# Substitutions in a nanobody designed against a nematode PDZ domain

The target is a PDZ domain-containing protein from the nematode group Dorylaimia, and the sequence used here may be just one domain of it. The binder is a 124-residue nanobody.

Target: MSTTETVTVRMSRSDPSTIWGFRLHGGKEFSTPLVISKVTERSLSERAGLKEGDQVVSISGRSAASMFHKEAQEAIFACGDNVELVVQRY

Starting nanobody: QVQLVESGGGLVQAGGSLTLSCVASGRTDSINVMGWFRQAPGKEREFVAAIILSYGITNYADSVKGRFTISRDDAKNTVYLQMNSLKPEETAVYYCAADDNPFGWDNEGDVDYWGQGTQVTVSS

Folding the sequences together gives this model.
């Protein structure tokens, strides 16, 4: 039985050209959960506490459980310069 | 599979200009960002510039800001790198790069697809 932790990660940027610094993997069309597969060293994402392996549960209040990969990307873009990710972490 | 083909490299004097182009073909619906990396002899491949195809948002390495401009044409499968005020230390093979992930791809490890590269030589 694995132990999981729910973490809320909030990130803000002042300029839309600023890279968040993470890679998203998975989605409904692949029959796999949406997962943070990489966090860039010294990025906004790392400073905000996002970690590799985090399973994305919601994107700024929208459930990510049934999102296609591109749908998740679009949801993140729709957040603009203030993104809230709720993740499950093992 | 995506194929990337670069062109426009060559020999130029310091202070000169070149325009590189990169044409993407294949499953281009799977890419969301295109850009350029370069590799000088004996060095690691380094990020130069990128453009998020859906939004036109650009990002540049600090060393090239103000001198290089990345753009795309209306077809969205071709990107250009306008390089002005070139310096001898910018002699390198320039690689076109493409990836699905628009949120973090300013290093080599974030790139799904690479071109074969085009040589740029800047003489002093």

The site on the target comprises a loop (P16, S17, I19, W20, G21), strand residues (F22, R23, L24, K38), a second loop (T40, E41) and a helical face (K70, Q73, E74, I76, F77). The nanobody meets it mainly through CDR3, with help from CDR1 and CDR2. Numbering is sequential along each chain and follows no antibody scheme.

All structures and binding changes here are computer predictions, not laboratory measurements. Each candidate makes a single substitution in the running best and is compared with it.

## F103N

This candidate ranks lower than the starting design. The nanobody's F103, in CDR3, nestles among target W20, F22, Q73, I76 and F77, while its backbone hydrogen-bonds to that of W20, G21 and F22. With asparagine, no reliable binding arrangement emerges, probably because a small polar amide fills this largely hydrophobic pocket poorly.

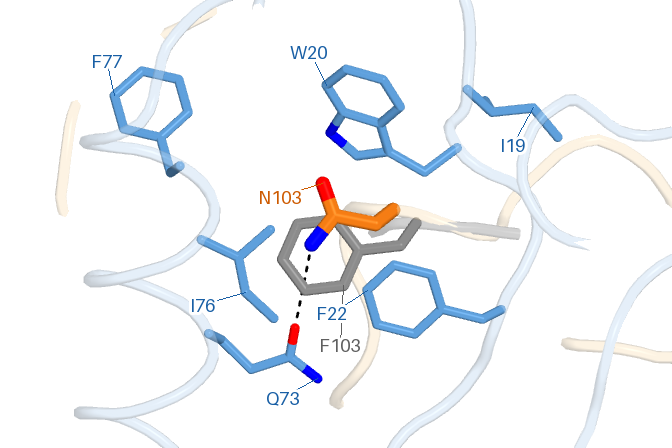
F103N with target I19, W20, F22, Q73, I76 and F77, showing the old side chain in gray, the new in orange and target residues in blue. Each close-up shows one of several predicted models, with close polar atoms joined by dashes; the discussion ignores those that don't recur across predictions.

## W105Y

Predicted affinity increases. Tryptophan at this CDR3 position only grazes target I19, whereas tyrosine rests against it, suggesting that the smaller ring fits better. The gain comes despite D100 losing its hydrogen bond to target H69 and its backbone bond to Q73, and F103 losing its bond to W20. W105Y joins the running best.

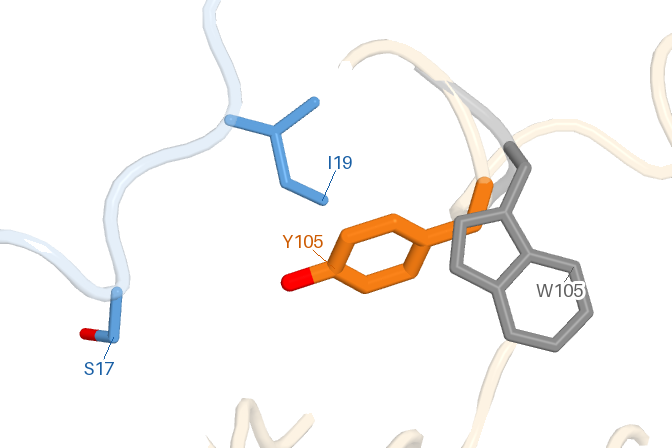
W105Y beside target S17 and I19.

## I57T

The predicted effect is strongly negative. I57 in CDR2 lies against target P16 and S17, and with threonine the complex cannot be placed with confidence. Threonine keeps the branched shape but is shorter and more polar, so this contact likely depends on isoleucine's nonpolar bulk.

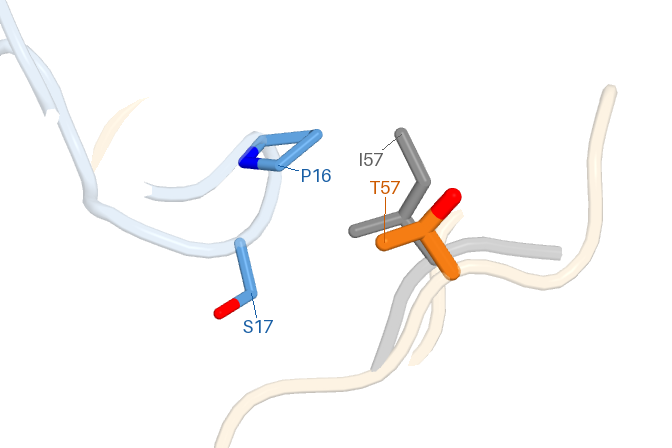
I57T, overlaid on the earlier design's pose, with target P16 and S17.

## N32S

This candidate scores far above the running best, and N32S is carried forward. N32 in CDR1 initially hydrogen-bonded to target Q73 but by now only brushes it, and serine makes no consistent target contact. D99 also loses its salt bridge to target R23, and N101 its bond to the F22 backbone. The contacts do not explain the gain.

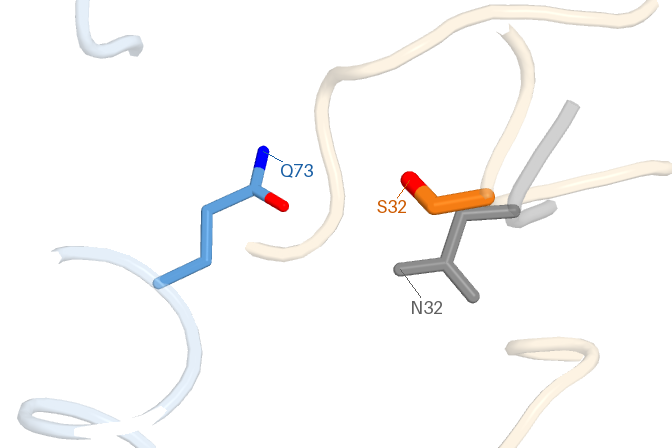
N32S near target Q73.

## Y105I

Predicted affinity decreases sharply. Where tyrosine leans on target I19, isoleucine hardly reaches it, perhaps because it is shorter and branches near the backbone. Elsewhere, D99 and D100 gain salt bridges to target R23, and D100 trades its side-chain bond to Q73 for a backbone one, but these changes do not compensate.

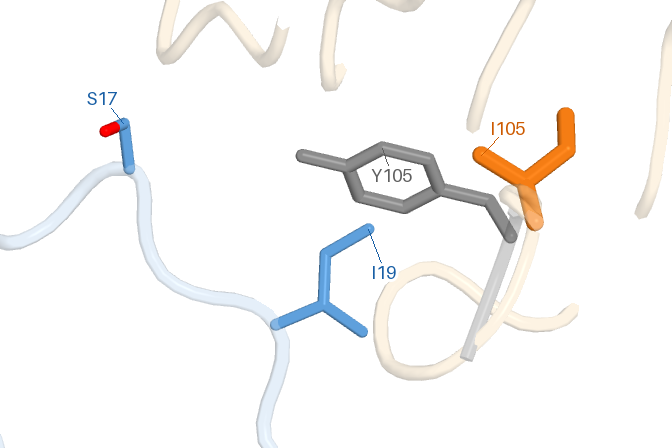
Y105I with target S17 and I19.

## F103W

The candidate ranks far lower. Phenylalanine occupies the pocket between target W20, F22 and the helix, and tryptophan yields no dependable model of the complex. Being aromatic is apparently not enough: the larger double ring may not fit while the backbone stays paired with G21 and F22.

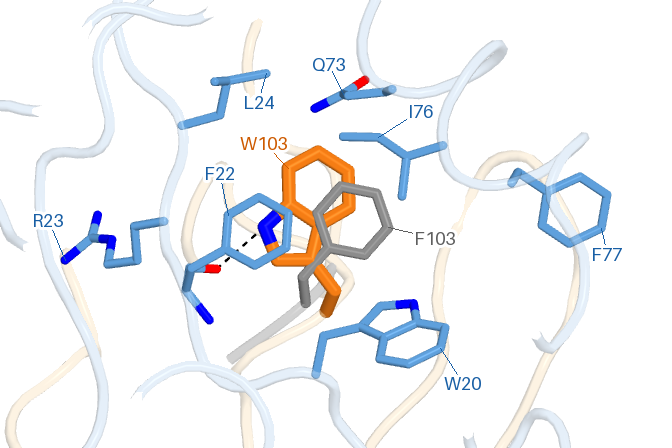
F103W among target W20, F22, R23, L24, Q73, I76 and F77.

## D110L

This substitution has a large negative predicted effect. D110 in CDR3 lies against target K38, forms a salt bridge with it, and hydrogen-bonds to R23 through its own backbone. With leucine, the nanobody's placement becomes uncertain. A hydrocarbon side chain cannot pair with lysine's charge, which plausibly accounts for the loss.

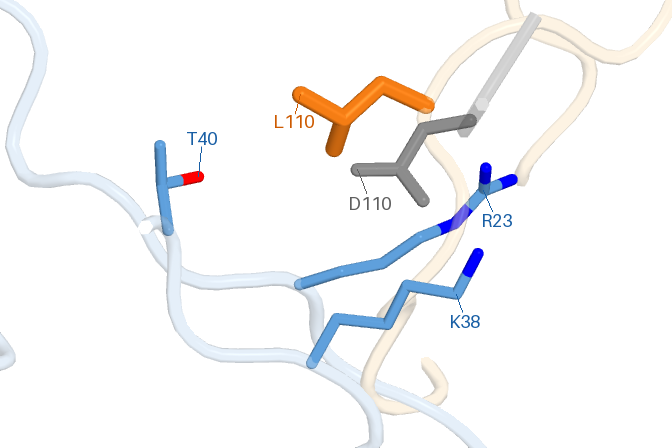
D110L, superimposed on the earlier design's pose, with target R23, K38 and T40.

## Y55F

Y55F scores below the running best. Both tyrosine and phenylalanine at this CDR2 position sit against target F77, so the contacts offer no clear explanation. The only chemical difference is the hydroxyl, which may suit the polar surroundings of the helix.

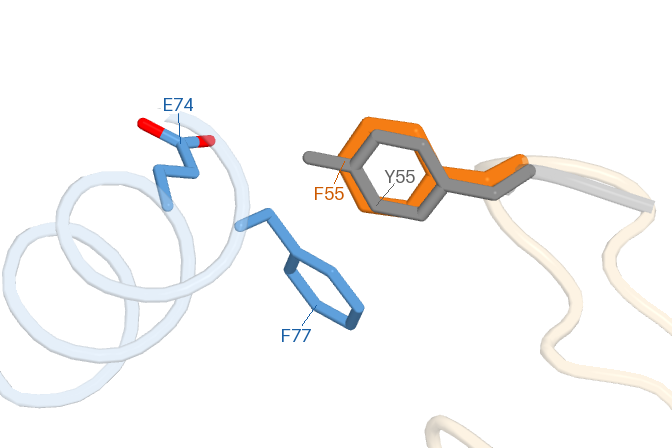
Y55F next to target E74 and F77.

## F103M

Predicted affinity falls steeply. Phenylalanine's contacts with target W20, F22 and the helix give way to a complex with no well-defined arrangement. Methionine is hydrophobic and similar in volume, but flexible, so the pocket seems to favor a rigid, flat ring.

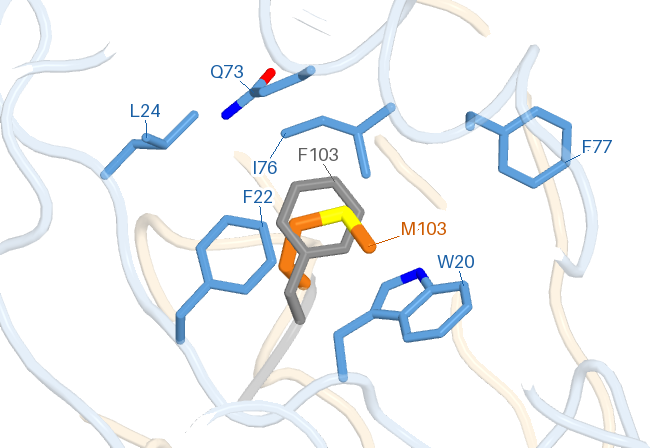
F103M with target W20, F22, L24, Q73, I76 and F77.

## N101D

The candidate ranks lower. Like asparagine, aspartate at this CDR3 position lies along target R23, and it adds a hydrogen bond to the L24 backbone, though no salt bridge. D99 takes over from D112 in pairing with R23, D100 switches to a backbone bond with Q73, and G104 bonds to the F22 backbone. These exchanges do not clearly explain the decline, although another charge beside D99 and D100 may be costly.

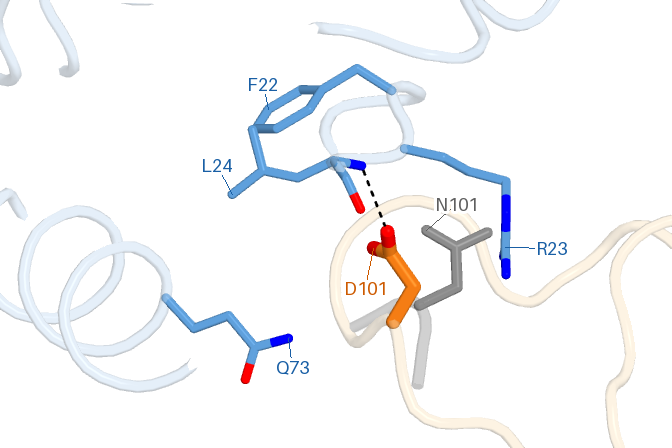
N101D with target F22, R23, L24 and Q73.

## D110N

Predicted affinity decreases greatly. Asparagine keeps the backbone hydrogen bond to target R23 but loses both the salt bridge and the close contact with K38. The nanobody shifts position, and D100 loses its bond to Q73. Because asparagine is nearly aspartate's shape, this result and D110L together point to the negative charge as the important feature.

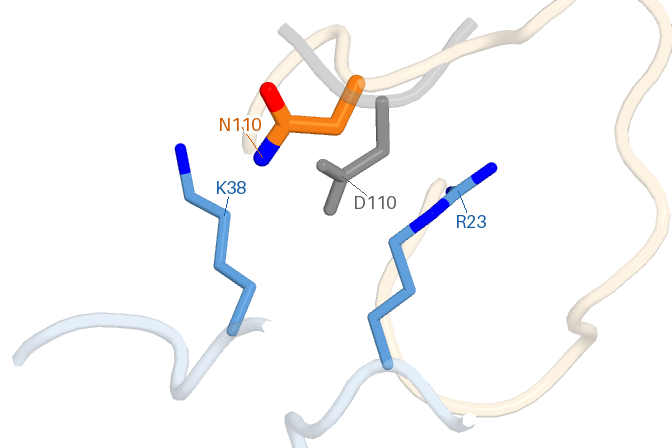
D110N facing target R23 and K38.

## D100P

The predicted effect is about neutral, and the running best stands. At this CDR3 position, a backbone hydrogen bond from proline replaces aspartate's side-chain bond to target Q73. Meanwhile S32 bonds to Q73, D99 pairs with R23, and N101 bonds to the L24 backbone. Neighboring residues seem able to make up for the missing carboxylate.

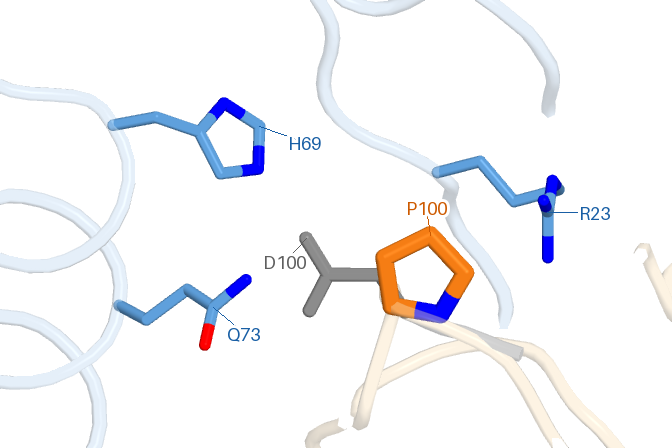
D100P with target R23, H69 and Q73.

## Y105Q

This candidate scores below the running best. Glutamine still lies against target I19, as tyrosine does, so keeping that contact is not sufficient. A flexible chain may offer I19 a poorer surface than a flat ring.

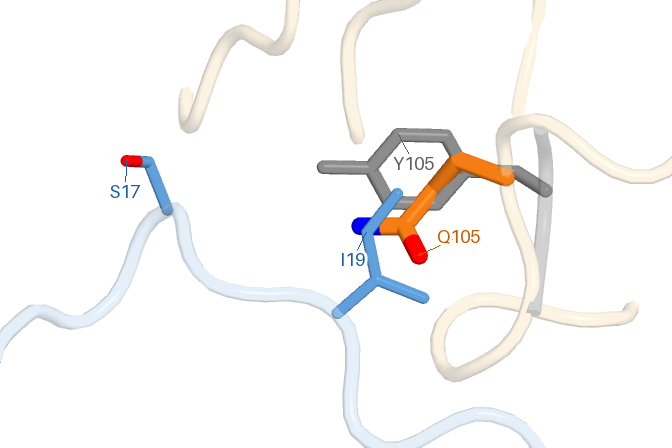
Y105Q alongside target S17 and I19.

## N59S

The ranking is essentially unchanged, and N59S is not kept. N59 in CDR2 hydrogen-bonds to the backbone of target S17, which the shorter serine scarcely contacts. Y105 gains a bond to that same backbone, possibly offsetting the loss.

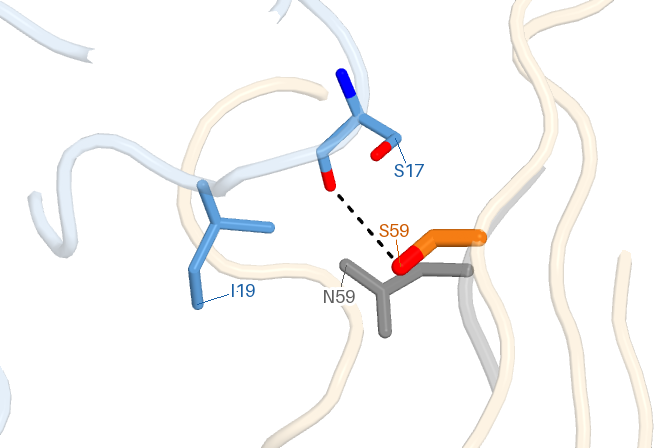
N59S near target S17 and I19.

## N107R

The predicted effect is positive, making this the new running best. Asparagine at this CDR3 position only skims target T40, while arginine lies against it and hydrogen-bonds to the E41 backbone. Its length probably brings this loop within reach. Elsewhere, D99 and D100 replace D112 as salt-bridge partners of target R23, N101 regains its bond to F22, and D100 loses its side-chain bond to Q73.

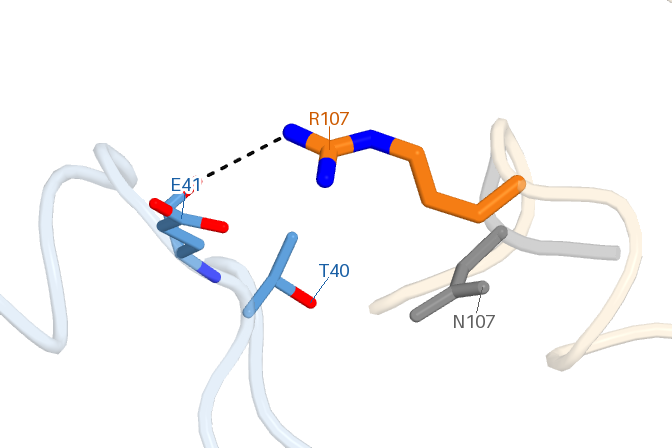
N107R with target T40 and E41.

## D100R

Predicted affinity decreases. Arginine keeps the backbone bond to target Q73 but loses aspartate's salt bridge to R23. New hydrogen bonds link S32 to Q73, N101 to L24 and G104 to F22, while those from N101 to F22 and R107 to E41 disappear. Since uncharged proline was tolerated earlier, repulsion from R23 may matter more than the lost pairing.

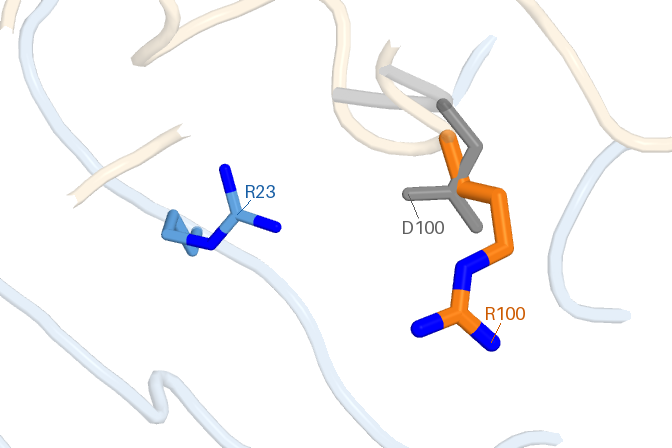
D100R beside target R23.

## G104A

The candidate ranks higher, and G104A is retained. Glycine in CDR3 makes only glancing contact with target I19 and F22, whereas alanine fits against G21. S32 also gains a hydrogen bond to Q73. The added methyl group probably fills a small gap and may steady the loop next to F103.

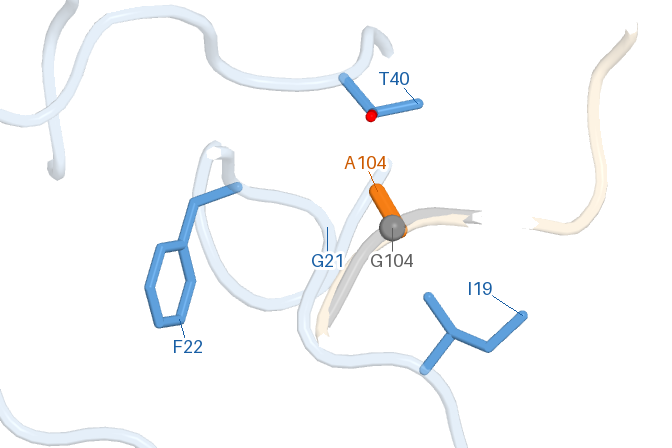
G104A with target I19, G21, F22 and T40.

## Y105F

Y105F scores far below the running best. Tyrosine's contact with target I19 dwindles to a light touch with phenylalanine, and I57 loses contact with P16. Only a hydroxyl has been removed, so that group may help position the ring against the target loop. A role for a polar group would also fit glutamine faring less badly than isoleucine.

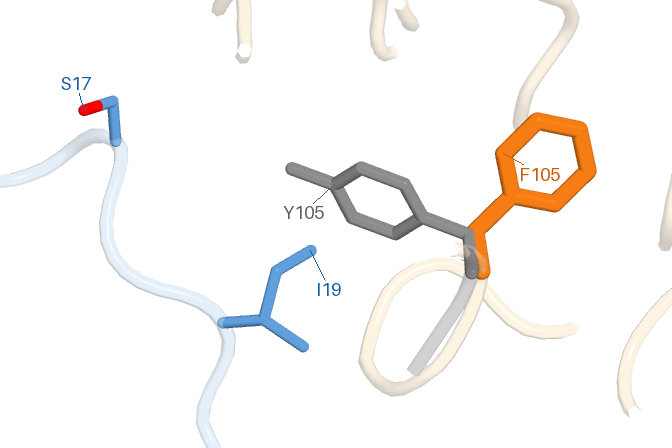
Y105F with target S17 and I19.

## F103R

The predicted effect is large and negative. Phenylalanine fills the pocket lined by target W20, F22, Q73, I76 and F77, but arginine produces no trustworthy bound structure. Burying a long, charged side chain among mostly nonpolar residues is likely to be costly.

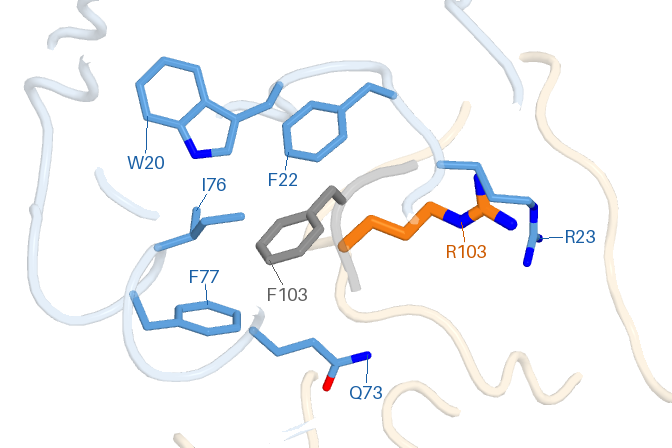
F103R, laid over the earlier design's pose, with target W20, F22, R23, Q73, I76 and F77.

## The final design

The best design overall combines W105Y, N32S, N107R and G104A. It ranks far higher than the starting nanobody, and its interface is predicted with confidence. In this model, S32 hydrogen-bonds to target K70 and Q73, while the backbones of S30 and G109 bond to K70 and K38, respectively.

Final nanobody: QVQLVESGGGLVQAGGSLTLSCVASGRTDSISVMGWFRQAPGKEREFVAAIILSYGITNYADSVKGRFTISRDDAKNTVYLQMNSLKPEETAVYYCAADDNPFAYDREGDVDYWGQGTQVTVSS

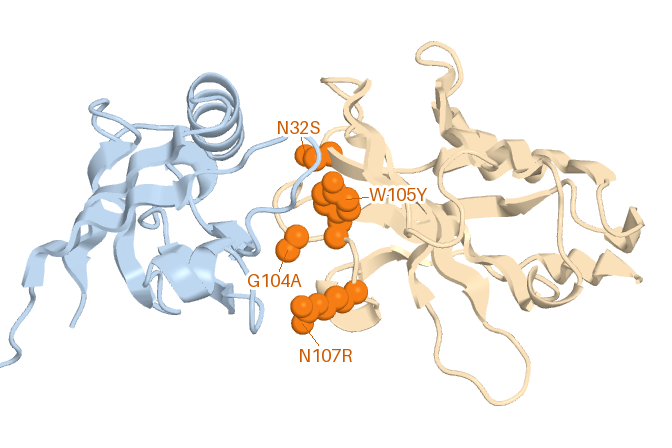
The final complex, with the target in pale blue, the nanobody in pale orange and side chains that differ from the start as orange spheres.

## What this target wants from a binder

The predictions favor an interface anchored by phenylalanine at binder position 103, seated among target W20, F22, Q73, I76 and F77, with its backbone bonded to G21. They also favor a negatively charged aspartate at 110 opposite target K38, and a nonpolar isoleucine at 57 against P16 and S17.

Around these anchors, the predictions prefer tyrosine at binder position 105 against target I19, tyrosine at 55 against F77, and alanine at 104 over G21. Arginine at 107 extends the interface to T40 and E41, and neutral asparagine suits 101 beside R23. Serine is strongly preferred to asparagine at 32, though the reason is uncertain. Position 59 tolerates serine, and 100 tolerates proline.

The changes to avoid, on these predictions, are a polar, flexible or larger residue at 103, loss of the charge at 110, threonine at 57, removal of the hydroxyl at 55 or 105, and a positive charge at 100 near target R23. Even substitutions that look conservative can carry a large predicted cost at this site.